Interviewer: What is the target?

Designer: An acylphosphatase from Pteriomorphia, a group of bivalves. The binder is an antibody Fv.

Interviewer: The target sequence is: MAYQRFISVDFELCGNVQGVAMKPYTYVEANKIGVVGKMMNTEKGTIRGTIQGNKSQIENMKNYLVTRGSPYSSVSKATFYNEHEVVHREFSKFTIDPTDW

The starting VH and VL, each numbered sequentially along its chain, are: VH: EVKLQESGGGLVQPGGSLKLSCATSGFTFRRYSMYWVRQTPEKRLEWVAYIMPGVGYTYYPDTVKGRFTISRDNAKNTLYLQMSRLKSEDTAMYYCARRGSNGEISYWGQGTTVTVSS VL: DIVLTQSPSSLSASLGDTITITCHASQNLDGYISWYQQKPGNIPKLLIYKASNLGTGVPSRFSGSGSGTGFTLTISSLQPEDIATYYCQQSDVFSATFGGGTKLEIK

In silico complex, binder last:
């Protein structure tokens, strides 16, 4: 493959996902997998974010978000949307805000 | 009422070890990130250990990495700091601290003094 | 690592004055900065969180402002009980970096 292609995917997670350390555990896993992006709590009790990486990285990250999360989280629904190719990754790292853990 | 109470400080020789404890009450301990923060004799404040909620990953500044180990016992609502290979620059008041929702520290213990003297 | 530069390191002022203390960060903090008061012999007390929000029980003569890399604590109508050292603190994912402190004396 002459060029590396990156995929950008937005997500929203429903369930018992706020106040259960989901963001910091996901930060650690995202860095292990090698995706960049962001995540944040929403006012409606969900988590929203963006992940970017190659196809394998995105598949691994989606699986983590759907099946694992934190030791105390329970994801009842995961929605992935706005999936598209990007020429460059639009984040330098995976970030979380330091709030609402 | 949130309470944090450190214990286990004392006088120790360089190269020695010491284990600090912090008894907590008044909140759901396992759901909070915790810090150990020290205050040097020069009155500088420095975080020295961080632990995530739950069984939690741990993080340290380079100044203590490899020498200090933070841990927690969620069943006993107790935070620990194991300090090894202590140096004179580790002399400080050590505070147990609860990380708040915006990364602030609203709750500090009273501190326990560690003195490392040759 | 984020470096916080707090100035001045010490300050002497009169009762009733308004004073400012500044904290400069080496990176954009997105407003995740806190301010603490430590009176002699006491533990630190939270004054301001997330740049401008007052902590519980903090008098309104304390205020915080700033964005990006520059942040300010303002104390208006100085009172005798404001004799203390003041610290800024940055919040990152795991680290909690403190500024060097500002010792306030009232003449």
């Amino acid at each position: 493959m002459a060029y590396q292609r990156f995929i950008s995917v937005d997500f929203e997670l429903c369930g018992n996902v706020q106040g259960v350390a989901m963001k910091p555990y996901t930060y650690v896993e995202a860095n292990k997998i090698g995706v960049v992006g962001k995540m944040m709590n929403t006012e409606k009790g969900t988590i929203r974010g963006t992940i970017q990486g190659n196809k394998s990285q995105i598949e691994n990250m989606k699986n983590y978000l759907v099946t694992r999360g934190s030791p105390y989280s329970s994801v009842s629904k995961a929605t992935f949307y706005n999936e598209h190719e990007v020429v460059h990754r639009e984040f330098s790292k995976f970030t979380i805000d330091p709030t609402d853990w | 009422e949130v309470k944090l109470q450190e214990s286990g400080g004392g006088l120790v020789q360089p190269g020695g070890s010491l284990k600090l404890s912090c008894a907590t009450s008044g909140f759901t301990f396992r759901r909070y990130s915790m810090y150990w923060v020290r205050q040097t004799p020069e009155k500088r404040l420095e975080w020295v250990a961080y632990i995530m909620p739950g069984v939690g990953y741990t993080y340290y500044p380079d100044t203590v990495k490899g020498r200090f180990t933070i841990s927690r016992d969620n069943a006993k609502n107790t935070l620990y700091l194991q300090m090894s290979r202590l140096k004179s620059e580790d002399t400080a008041m050590y505070y147990c601290a609860r990380r708040g929702s915006n990364g602030e520290i609203s709750y500090w213990g009273q501190g326990t003094t560690v003195t490392v003297s040759s | 690592d984020i470096v916080l530069t707090q100035s001045p390191s010490s300050l002497s002022a009169s009762l009733g004055d308004t004073i400012t203390i500044t904290c400069h960060a080496s990176q954009n903090l997105d407003g995740y900065i806190s301010w603490y008061q430590q009176k002699p012999g006491n533990i630190p007390k939270l004054l301001i969180y997330k740049a401008s929000n007052l902590g519980t029980g903090v008098p309104s003569r304390f205020s915080g402002s700033g964005s990006g890399t520059g942040f300010t604590l303002t104390i208006s109508s100085l009172q005798p009980e404001d004799i203390a050292t003041y610290y800024c603190q940055q919040s990152d994912v795991f680290s909690a970096t403190f500024g060097g402190g500002t010792k306030l004396e009232i003449k």

Where is the site?

Designer: It spans the target's helical Pro24, Tyr25, Tyr27, Val28 and Lys32, loop residues Val20, Ala21 and Tyr72, strand residue Ile96, and the tail from Pro98 to Trp101. Every structure and outcome here is a computed prediction, untested by experiment.

Interviewer: If we introduce VH Ser33Asn in CDR-H1, should we expect improvement?

Designer: The starting design has no reliable pose, so Ser33 has no assignable partner. Expect a decline. The variant's placement is equally uncertain, leaving no structural explanation.

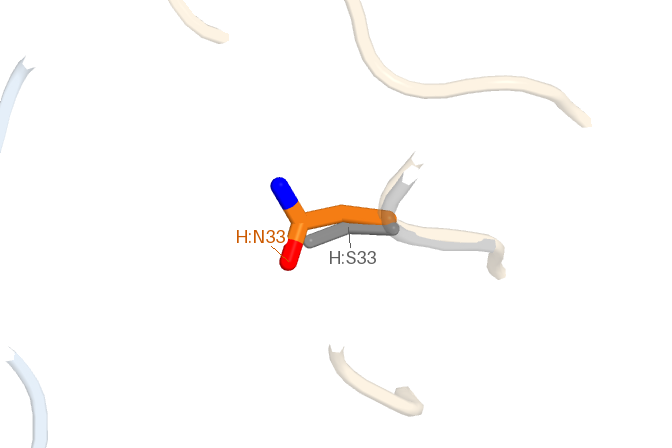
VH Ser33Asn is overlaid with no target residue in range; close-ups show old side chains gray, new ones orange and target residues blue. The close-ups each come from a single predicted structure, whose polar contacts are dashed; only those that persist from model to model count as bonds in the text.

Interviewer: What's the verdict on VH Arg99Leu in CDR-H3?

Designer: Arg99's partners are also unknown. The prediction is unfavourable, with weaker binding. Leucine removes a positive charge, but without a settled pose I can't say whether that matters.

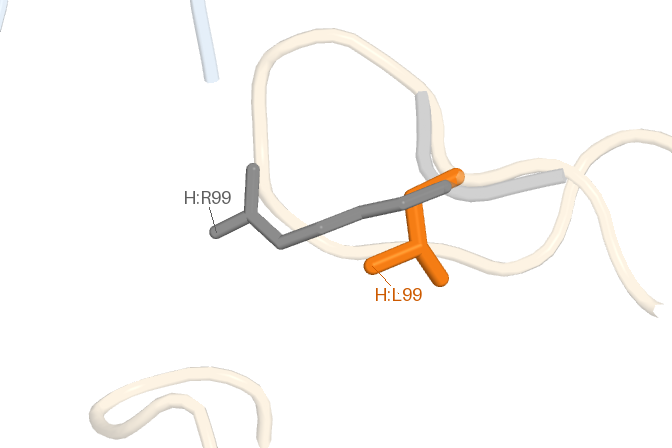
VH Arg99Leu is overlaid, with no target residue near enough to draw.

Interviewer: Would VH Ser101Asp together with VL Asp92Glu leave binding unaffected?

Designer: These CDR-H3 and CDR-L3 residues have no dependable contacts to start from. Predicted binding drops. The pair adds a negative charge and lengthens an acidic side chain, but the pose stays unresolved and neither edit can be singled out.

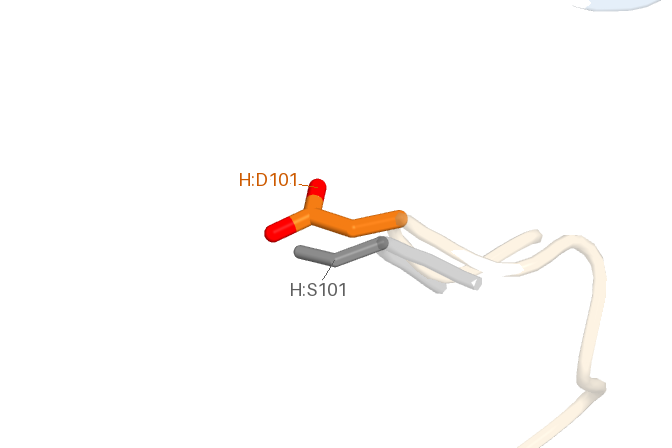
VH Ser101Asp is overlaid, without any nearby target residue.

Interviewer: Where does VH Asn102Leu stand relative to the current lead?

Designer: That lead is still the starting design, where this CDR-H3 asparagine can't be placed against the target. The variant is predicted to fall behind. The added hydrophobic surface brings no trustworthy pose.

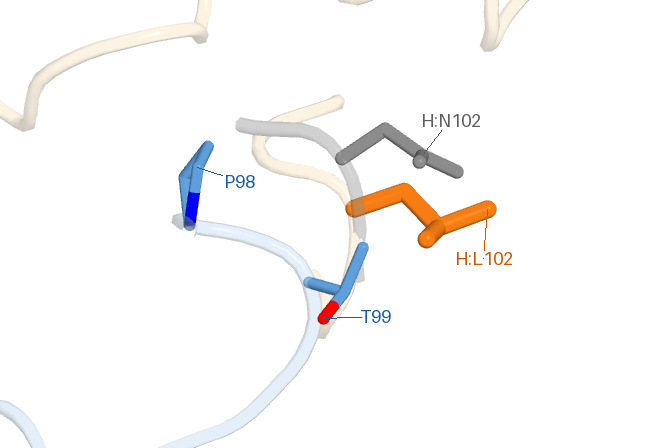
VH Asn102Leu is shown with target Pro98 and Thr99.

Interviewer: Does binding survive VH Tyr50Pro intact?

Designer: Tyr50, at the start of CDR-H2, has no established contact. Modelled binding weakens, and docking remains uncertain. Proline lacks a backbone NH and might disturb the strand leading into the loop.

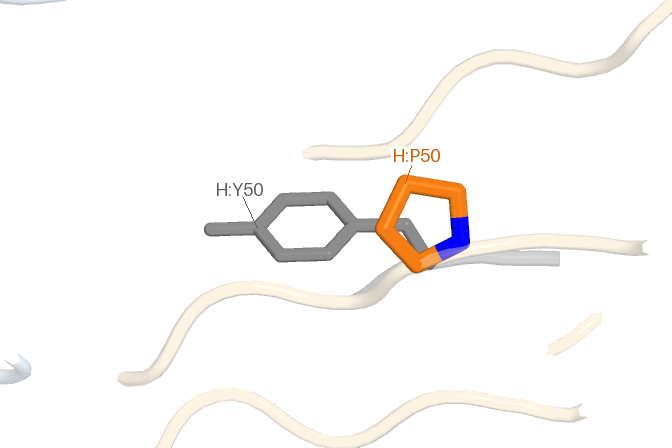
VH Tyr50Pro is overlaid, with no target residue in drawing range.

Interviewer: Does VH Tyr59Phe improve or worsen binding?

Designer: This CDR-H2 tyrosine likewise has no defined partner. The edit is predicted to improve binding. A credible pose now appears, with Phe59 against target Val28. Removing the hydroxyl plausibly suits that nonpolar helix surface. This variant becomes the current lead.

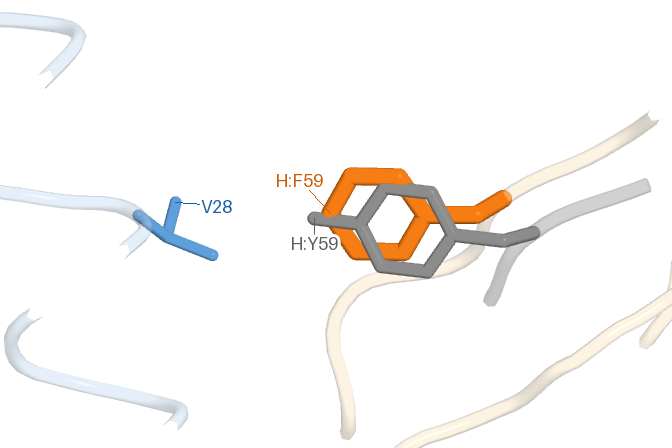
VH Tyr59Phe is shown with target Val28.

Interviewer: If we introduce VH Ser33Asn on this background, should we expect a gain?

Designer: Here Ser33 just grazes target Trp101. Expect a large decline. The pose becomes unreliable, perhaps because the larger amide is hard to accommodate in this arrangement.

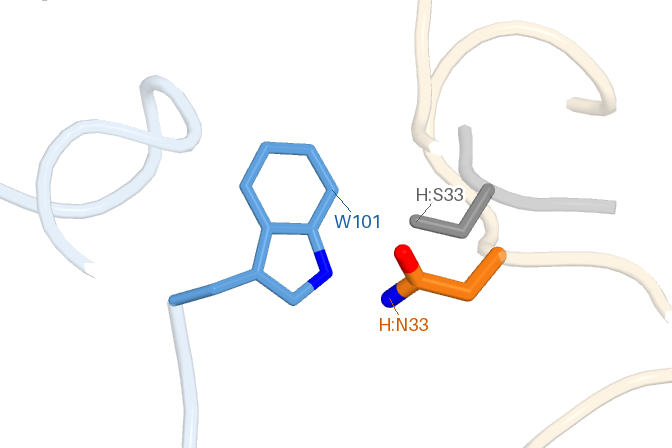
VH Ser33Asn is shown with target Trp101.

Interviewer: What's the verdict on VH Arg30Gly?

Designer: Arg30, in CDR-H1, lies against target Tyr72 and hydrogen-bonds to it through its own backbone. The prediction is favourable. Glycine gives up the packing but keeps the bond, suggesting that the backbone is what matters here. The edit carries forward.

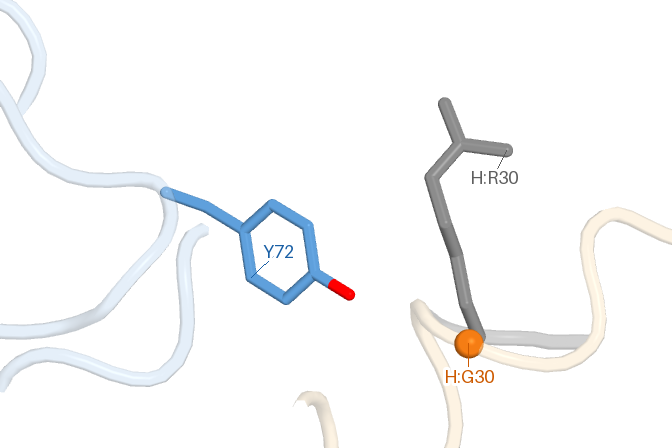
VH Arg30Gly is shown with target Tyr72.

Interviewer: Would VH Tyr57Gln with VL Asp92Gly leave binding unchanged?

Designer: Tyr57, in CDR-H2, rests on target Tyr25, Val28 and Lys32, and hydrogen-bonds to that lysine. Asp92 only brushes target Pro98. Predicted binding drops sharply, and no dependable pose remains. Losing the ring's broad contact with the helix is my main suspicion, but glycine could also loosen CDR-L3, and the edits aren't separated.

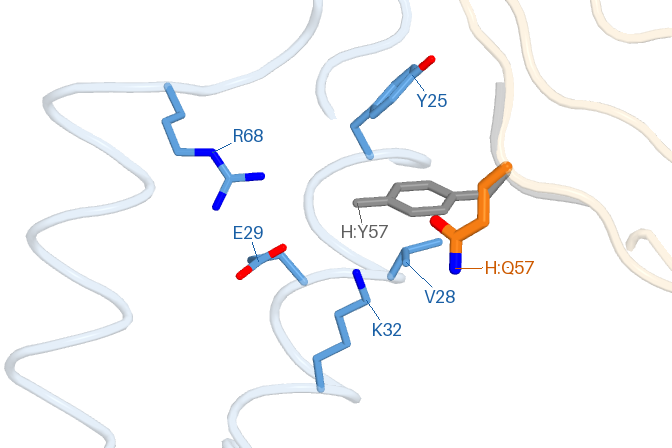
VH Tyr57Gln is overlaid beside target Tyr25, Val28, Glu29, Lys32 and Arg68.

Interviewer: Where does VH Arg31Leu stand against the current lead?

Designer: Arg31, in CDR-H1, leans on target Tyr72. The variant is predicted to trail. Leucine still meets Tyr72, so the contacts don't explain the decline. Arginine's reach or charge may suit an aromatic ring better.

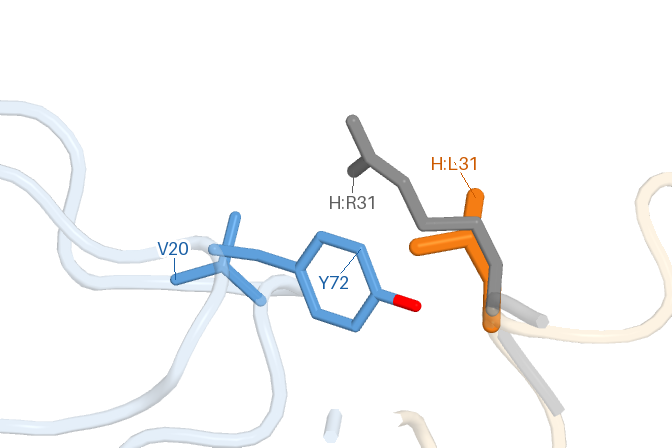
VH Arg31Leu is shown with target Val20 and Tyr72.

Interviewer: Does binding survive VH Gly54His plus VL Asp92Ser?

Designer: Gly54's backbone, in CDR-H2, hydrogen-bonds to target Tyr72, while Asp92 skims target Pro98. Modelled binding weakens greatly, and the pose is no longer credible. Histidine may crowd a turn that needs glycine. However, every variant that replaces Asp92 has declined, so the VL edit remains a suspect too.

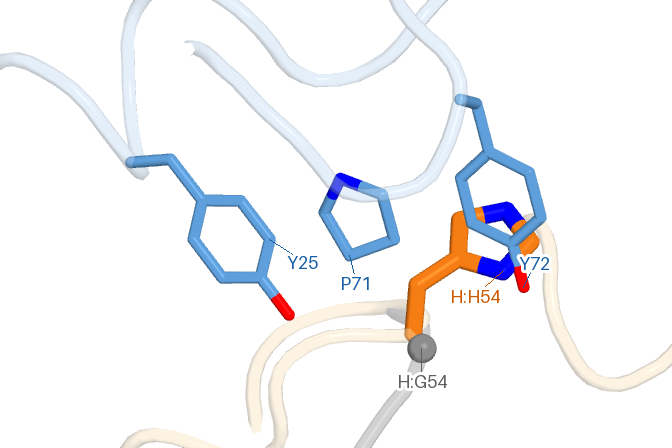
VH Gly54His is overlaid beside target Tyr25, Pro71 and Tyr72.

Interviewer: With Gly30 now present, does VH Ser33Asn improve or worsen binding?

Designer: Ser33 still makes only glancing contact with target Trp101. The edit is predicted to worsen binding. Asparagine does pack against the tryptophan this time, so a closer contact alone doesn't ensure a gain. Burying a polar amide may carry a cost.

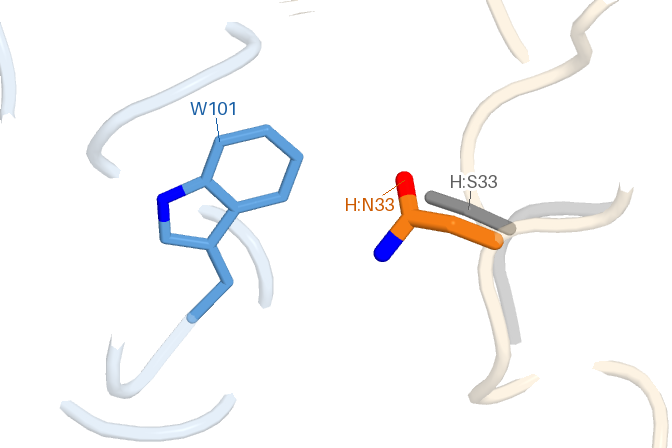
VH Ser33Asn is drawn beside target Trp101.

Interviewer: If we introduce VL Phe94Trp, should the binder improve?

Designer: Phe94, in CDR-L3, sits against target Tyr27 and Val28. Expect a steep decline. Tryptophan keeps Tyr27 but loses Val28. The larger ring probably fits this face of the helix poorly.

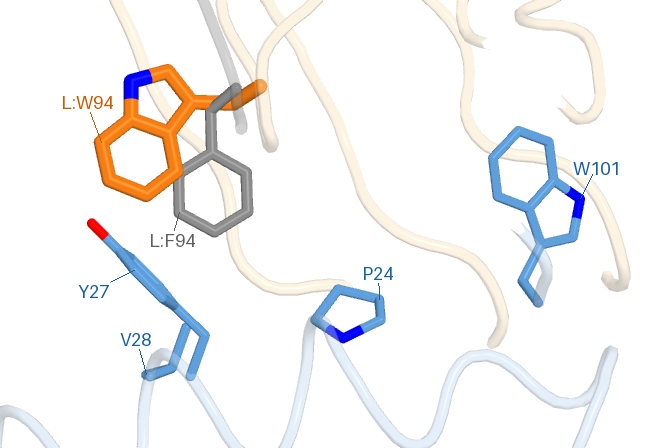
VL Phe94Trp is shown with target Pro24, Tyr27, Val28 and Trp101.

Interviewer: What's the verdict on VH Gly103Ala?

Designer: Gly103, in CDR-H3, is in marginal contact with target Pro98. Favourable, with stronger predicted binding. Alanine's own contact is just as faint, but VL Phe94 gains packing on target Pro24, while VL Tyr32 loses it on target Asp97. The methyl may steady the loop and shift the fit indirectly. This becomes the current lead.

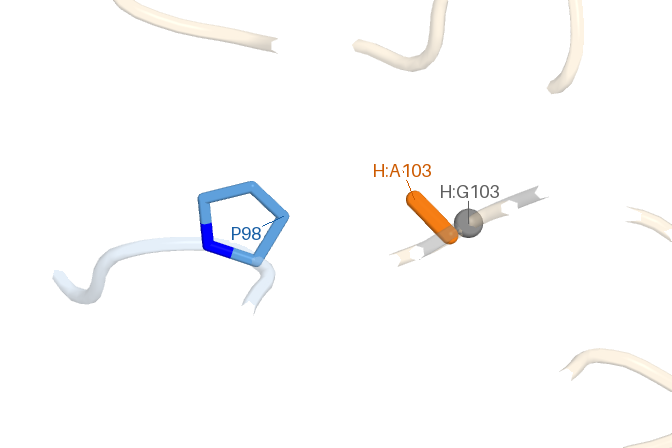
VH Gly103Ala is shown with target Pro98.

Interviewer: Would VH Ser33Asn together with VL Ser91Val leave binding unaffected?

Designer: Neither serine, in CDR-H1 or CDR-L3, holds a consistent target contact in the current lead. Predicted binding rises, and both edits are kept. Asn33 packs against target Trp101, and Val91 lightly touches target Pro98. VH Pro53 gains contact with target Tyr72, while VH Met52 and VL Phe94 come away from target Val28.

Asn33 alone fares worse on each earlier background, so Val91 or Ala103 may help accommodate it. Alternatively, Val91 may supply the gain itself. No variant separates these possibilities.

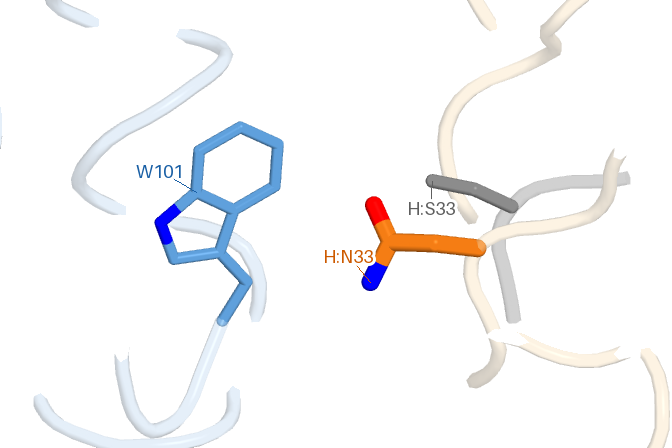
VH Ser33Asn is pictured with target Trp101.

Interviewer: Which design is best overall?

Designer: That last variant, carrying VH Arg30Gly, Ser33Asn, Tyr59Phe and Gly103Ala, plus VL Ser91Val. It is predicted to bind far better than the start, with a confidently modelled interface.

Its sequences are: VH: EVKLQESGGGLVQPGGSLKLSCATSGFTFGRYNMYWVRQTPEKRLEWVAYIMPGVGYTFYPDTVKGRFTISRDNAKNTLYLQMSRLKSEDTAMYYCARRGSNAEISYWGQGTTVTVSS VL: DIVLTQSPSSLSASLGDTITITCHASQNLDGYISWYQQKPGNIPKLLIYKASNLGTGVPSRFSGSGSGTGFTLTISSLQPEDIATYYCQQVDVFSATFGGGTKLEIK

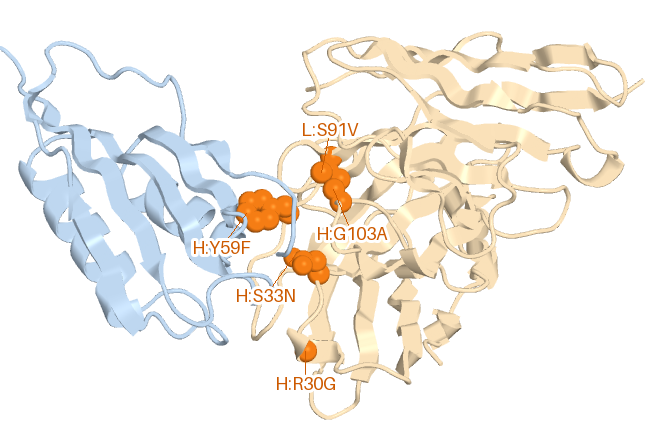
The whole final complex shows the target in pale blue, the binder in pale orange and side chains differing from the start as orange spheres.

Interviewer: So what does this target want from a binder?

Designer: The predictions favor aromatic and nonpolar side chains along its helix. VH Tyr57 covers target Tyr25, Val28 and Lys32, hydrogen-bonding to the lysine. VH Phe59 meets Val28, and VH Met52 meets Pro24 and Tyr25. VL Phe94 bridges target Pro24, Tyr27 and Trp101, with VL Val93 against Tyr27 and Ile96.

Around the target's tyrosines, they favor a close backbone approach. VH Gly30 hydrogen-bonds to Tyr72, which VH Arg31 and Pro53 pack against, and the backbones of VH Pro53 and Gly56 bond to Tyr25.

The target's tail takes both polar and packing partners. VH Arg99 bonds to Pro98's backbone and joins VH Asn33 against Trp101. VH Ser101 pairs backbone to backbone with Asp100, and VL Tyr32 covers Pro98 and Thr99. Alanine is preferred over glycine at VH 103.

The predictions argue against tryptophan at VL 94, leucine at VH 31, and Asn33 without its accompanying edits. More tentatively, since these edits come in pairs, they discourage removing the ring at VH 57, adding bulk at VH 54 or replacing VL Asp92.